# Nanobody mutations against a bacterial polymer-forming cytoskeletal protein

The nanobody covers a patch of strands and a connecting loop near the C-terminus of its target, a bacterial polymer-forming cytoskeletal protein. This surface mixes hydrophobic side chains with small and polar ones.

Target sequence: MQPSIGPESQKFSLFGKGSKIKGTFYLKGVTRLSSIVEGEIIMEDDEDLSIEREGEVKGLIKCFNLNIYGKLEGEIEARGKVTIYPSATFLGKINAQSISIHPGAQINMEGHTLL

Starting nanobody: DVQLVESGGGLVQAGGSLRVSCAASGRTSSIFVVGWFRQAPGKEREFVAAIFWSGGITYYADSVKGRFTISRDSAKNTVYLQMNSLKPEDTAVYYCAAILKGRFVRLGDEKDYDYWGQGTQVTVSS

All structures and binding effects here are computed, not measured. Numbering runs sequentially along each chain, without an antibody scheme. Each design mutates the reference, meaning the best binder so far, and is compared with it.

## Design 1: glycine 55 to leucine, glycine 102 to glutamate, arginine 103 to threonine

Scored against the reference, this variant is predicted to bind far worse. Originally, Gly55 in CDR2 grazes target Gly111, while Gly102 and Arg103 in CDR3 brush target Asn108. The variant has no reliable pose. Replacing two glycines may restrict the loops, but the three effects cannot be separated.

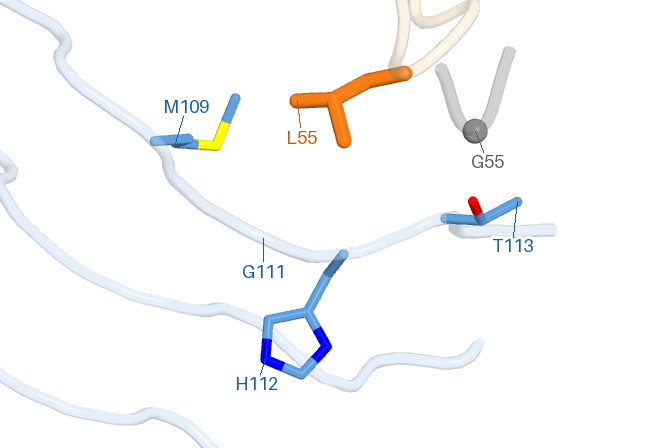
Glycine 55 to leucine near target Met109, Gly111, His112 and Thr113, with the old side chain gray, the new one orange and the target blue. These views use one predicted model apiece and draw its polar contacts as dashes; the text goes by what most predictions agree on, which may be fewer bonds.

## Design 2: phenylalanine 32 to glycine, tyrosine 59 to methionine, arginine 103 to serine

The predicted effect on binding is negative. In the reference, Phe32 in CDR1 rests on target Met109, and Tyr59 in CDR2 covers target Ile101, His102 and Pro103. Losing both rings may explain why the variant cannot be placed with confidence, though Ser103 could contribute.

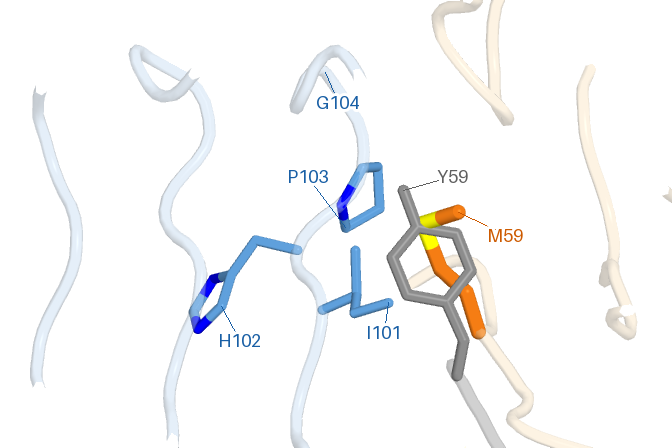
Tyrosine 59 to methionine near target Ile101, His102, Pro103 and Gly104.

## Design 3: glycine 102 to threonine

With Thr102, the binder likely ranks below the reference. Gly102 only skims target Asn108, so lost contact hardly explains the variant's uncertain pose. Glycine may permit a CDR3 conformation that branched threonine resists.

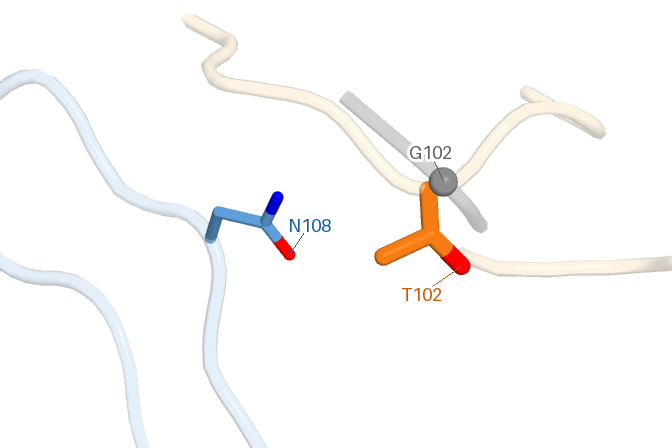
Glycine 102 to threonine beside target Asn108.

## Design 4: serine 54 to glutamate, phenylalanine 104 to leucine

Glu54 and Leu104 on the binder: predicted binding is up, and this becomes the reference. CDR2 position 54 grazes target Gly111 before and after. In CDR3, Phe104 lies against target Thr89, Leu91, Gln106, Ile107 and Asn108, while leucine keeps Thr89, Ile107 and Asn108. The smaller hydrophobe may fit more comfortably, but neither mutation is tested alone.

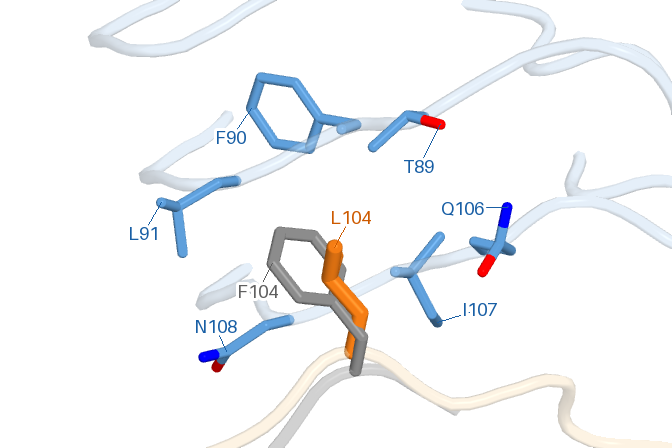
Phenylalanine 104 to leucine among target Thr89, Phe90, Leu91, Gln106, Ile107 and Asn108.

## Design 5: phenylalanine 52 to isoleucine, leucine 104 to isoleucine

This pair is evaluated for binding, and the prediction is strongly unfavorable. Phe52 in CDR2 spans target Ile101, Ile107 and Met109, whereas isoleucine reaches only Met109. Ile104 keeps leucine's partners and adds target Gln106, so lost hydrophobic coverage at 52 is the likelier cause.

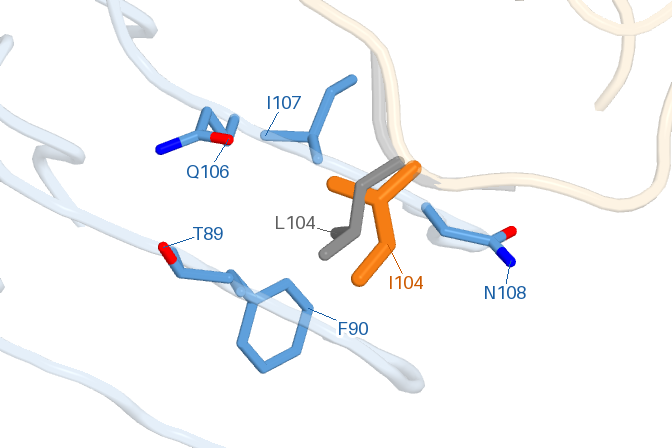
Leucine 104 to isoleucine among target Thr89, Phe90, Gln106, Ile107 and Asn108.

## Design 6: threonine 58 to glutamate

The Glu58 variant is predicted to bind better than the reference and replaces it. Neither side chain at this CDR2 position makes lasting contact with the target, so the contacts leave the gain unexplained.

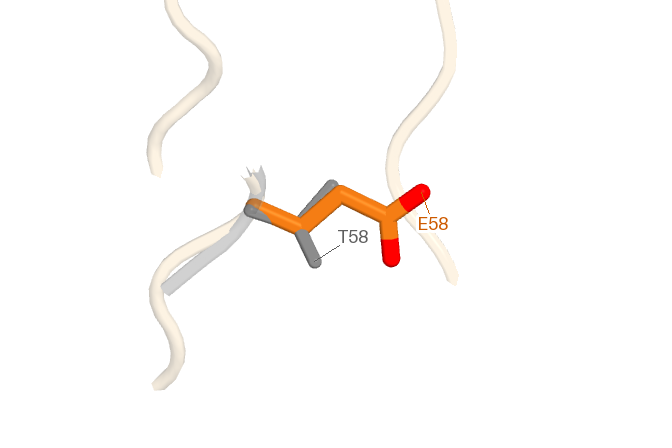
Threonine 58 to glutamate, with no target residue close enough to draw.

## Design 7: phenylalanine 52 to proline, leucine 107 to isoleucine

The computed effect on binding is strongly negative. The reference's Phe52 and its CDR3 residue Leu107 both press on target Ile107, while the variant finds no dependable pose. Proline removes the ring and constrains the backbone, probably a greater disruption than reshaping leucine.

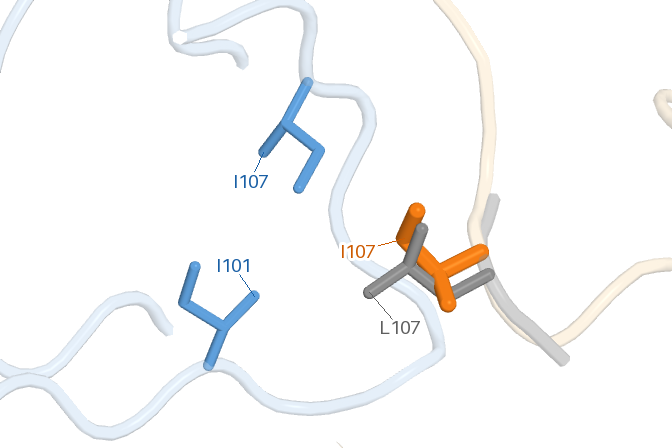
Leucine 107 to isoleucine near target Ile101 and Ile107.

## Design 8: phenylalanine 52 to tyrosine, leucine 104 to glycine

With these mutations, the binder likely ranks far below the reference. Its placement is uncertain. Tyrosine may push a hydroxyl into the greasy patch that Phe52 covers, while glycine removes the side chain lying against target Thr89, Gln106, Ile107 and Asn108. Either could be costly.

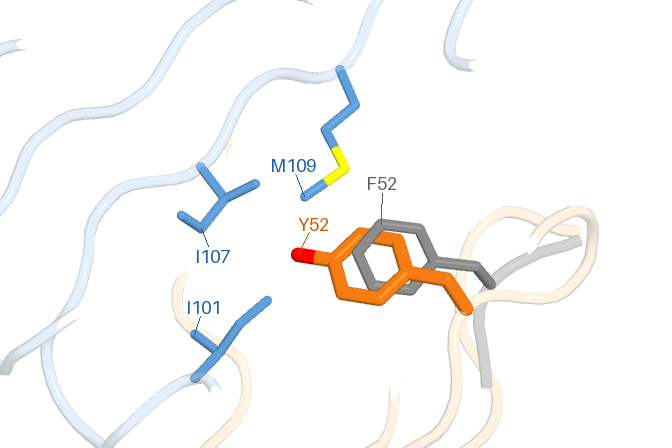
Phenylalanine 52 to tyrosine near target Ile101, Ile107 and Met109.

## Design 9: phenylalanine 32 to leucine, arginine 103 to tryptophan

Leu32 and Trp103 on the binder: predicted binding is sharply down. In the current reference, Phe32 meets target Ile107 and Met109, which Leu32 may cover less well. Tryptophan adds a rigid ring where arginine only brushes the target. Without a trustworthy pose, both explanations are tentative.

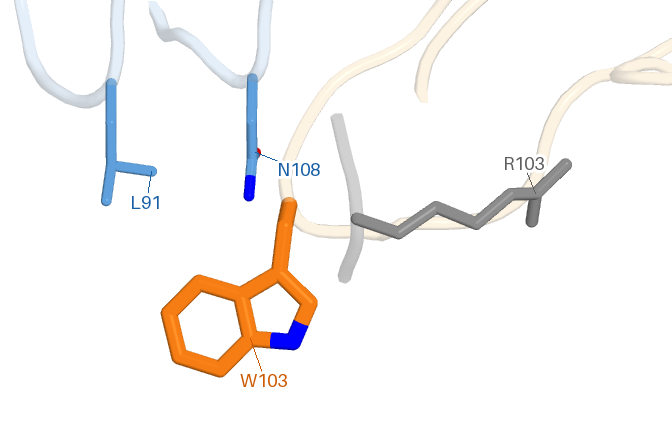
Arginine 103 to tryptophan near target Leu91 and Asn108, with the variant laid onto the earlier design's pose.

## Design 10: phenylalanine 32 to valine, arginine 103 to asparagine, valine 105 to histidine

The computed call on this trio is strongly unfavorable. No convincing pose emerges. In the reference, Val105 in CDR3 forms a backbone-to-backbone hydrogen bond with target Ile107. Histidine could make that bond too, but may favor the extended strand shape less. Shrinking Phe32 and replacing Arg103 are other possible causes.

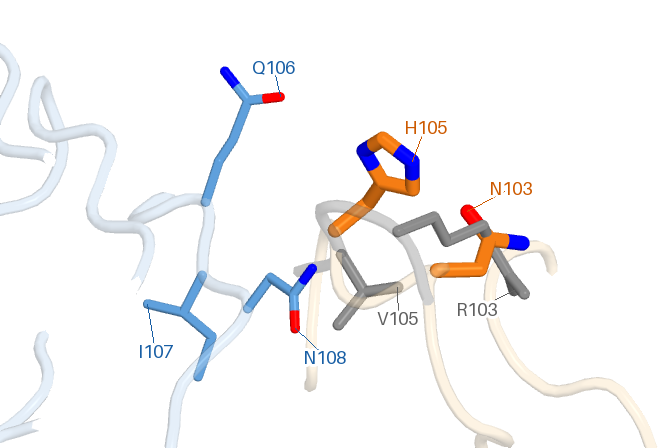
Valine 105 to histidine and arginine 103 to asparagine near target Gln106, Ile107 and Asn108, laid onto the earlier design's pose.

## Design 11: isoleucine 57 to valine, arginine 106 to leucine

This variant's binding is predicted to be far worse than the reference's. Arg106 in CDR3 lies along target Gly104 and Gln106 and hydrogen-bonds to the Gly104 backbone, which a leucine side chain cannot do. Valine also shortens CDR2's Ile57, which sits against target Gly111. The resulting pose is unresolved.

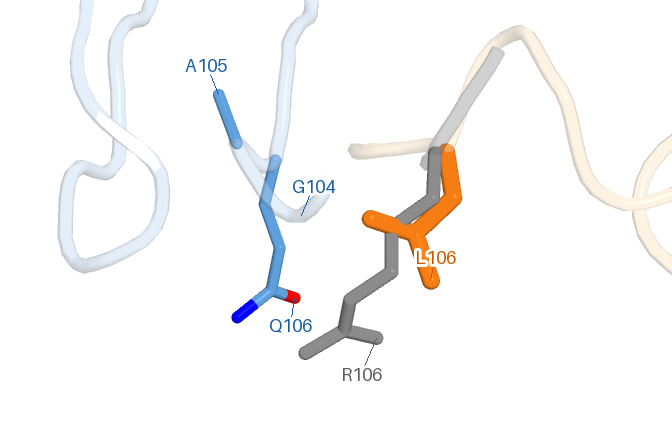
Arginine 106 to leucine near target Gly104, Ala105 and Gln106.

## Design 12: tyrosine 59 to histidine, leucine 107 to arginine

The expected effect on binding is strongly negative. The reference's Tyr59 contacts target Ile101 and Pro103, and its Leu107 contacts target Ile107. The variant has no settled pose. Putting arginine's charge against a hydrophobic surface is a plausible cause, although His59 is not tested separately.

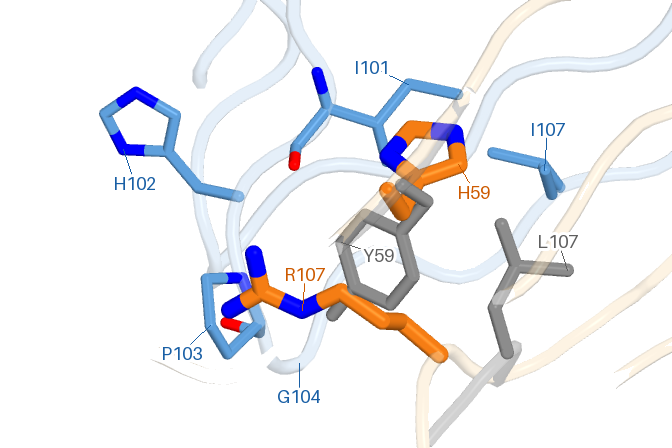
Tyrosine 59 to histidine and leucine 107 to arginine near target Ile101, His102, Pro103, Gly104 and Ile107, laid onto the earlier design's pose.

## Design 13: glycine 102 to serine, leucine 104 to phenylalanine

With this pair, the binder likely ranks far below the reference. Ser102 grazes target Asn108 as glycine does, and Phe104 adds target Phe90 and Leu91 to leucine's partners. However, binder Phe32 loses target Ile107 and Met109, and binder Phe52 loses target Ile101. A local gain in CDR3 seems to come at the expense of the other loops.

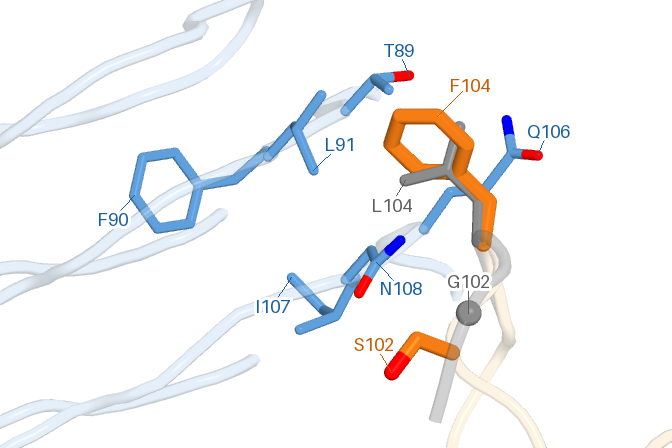
Leucine 104 to phenylalanine and glycine 102 to serine near target Thr89, Phe90, Leu91, Gln106, Ile107 and Asn108.

## Design 14: phenylalanine 32 to tryptophan, tyrosine 59 to glutamate, glycine 102 to threonine

Trp32, Glu59 and Thr102 on the binder: predicted binding is up, making this the reference. Glu59 gives up tyrosine's contact with target Pro103, but lies against Ser100 and Ile101 and hydrogen-bonds to the Ile101 backbone. Trp32 trades target Ile107 and Met109 for Asn108, which position 102 still only skims.

Target Pro103 now meets framework Phe47 and forms a backbone hydrogen bond with binder Leu107, while binder Leu104 exchanges target Asn108 for Leu91. The new hydrogen bonds may outweigh the lost packing.

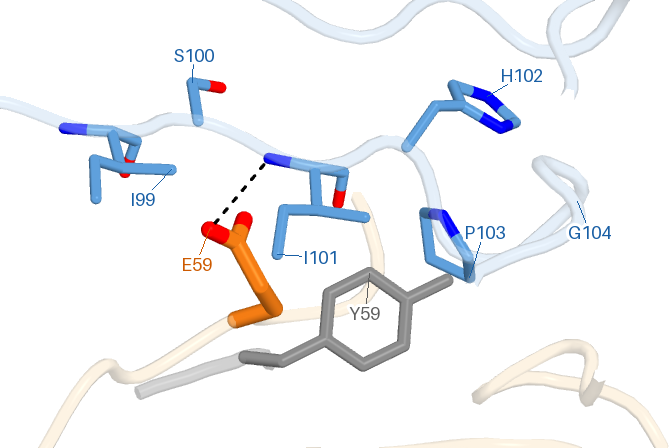
Tyrosine 59 to glutamate near target Ile99, Ser100, Ile101, His102, Pro103 and Gly104.

## Design 15: tryptophan 32 to phenylalanine, threonine 102 to glycine

The computed call on these reversions is favorable, and both are kept. Phe32 leaves target Asn108 and recovers Ile107 and Met109, a better hydrophobic match, while Gly102 remains peripheral. Binder Leu104 regains target Asn108, and binder Leu107 adds packing against target Pro103. Only Glu59 now distinguishes this binder from design 6, so the two successive gains support that mutation.

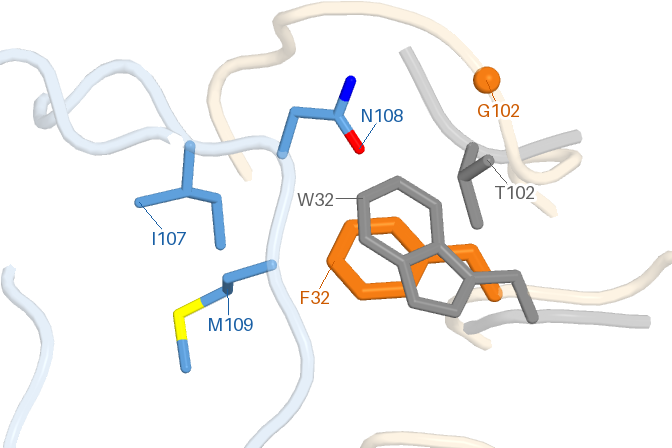
Tryptophan 32 to phenylalanine and threonine 102 to glycine near target Ile107, Asn108 and Met109.

## What the target wants from a binder

Design 15 is the best overall, with a confidently modelled interface and far better predicted binding than the start. It carries Glu54, Glu58, Glu59 and Leu104.

Final nanobody: DVQLVESGGGLVQAGGSLRVSCAASGRTSSIFVVGWFRQAPGKEREFVAAIFWEGGIEEYADSVKGRFTISRDSAKNTVYLQMNSLKPEDTAVYYCAAILKGRLVRLGDEKDYDYWGQGTQVTVSS

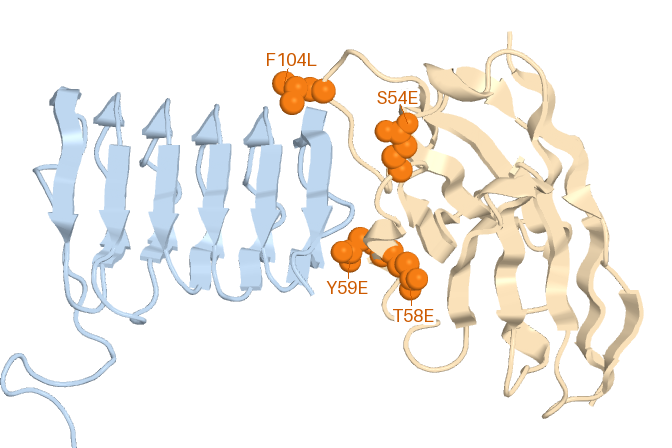
The final complex, with the target pale blue, the binder pale orange and side chains that differ from the start as orange spheres.

The predictions favor hydrophobic cover for target Ile101, Ile107 and Met109, shared among binder Phe32, Phe52 and Leu107. Around it, binder Leu104 lies against target Thr89 and Asn108, Ile57 against target Ile99 and Gly111, and Phe47 against target Pro103.

They also favor hydrogen-bond partners for the target's backbone. Binder Glu59 engages target Ile101, and Arg106 engages target Gly104 as well as Gln106. The binder's own backbone pairs with target Ile107 through Val105, and with target Pro103 through Leu107 and Gly108. Glutamate at binder 58 helps for unclear reasons, while Glu54 is never assessed alone.

The predictions argue against replacing binder Phe52 or Arg106, shrinking Phe32, putting charge at 107 or giving up Gly102. Most of these warnings come from combined mutations, so they apply less certainly to any single position.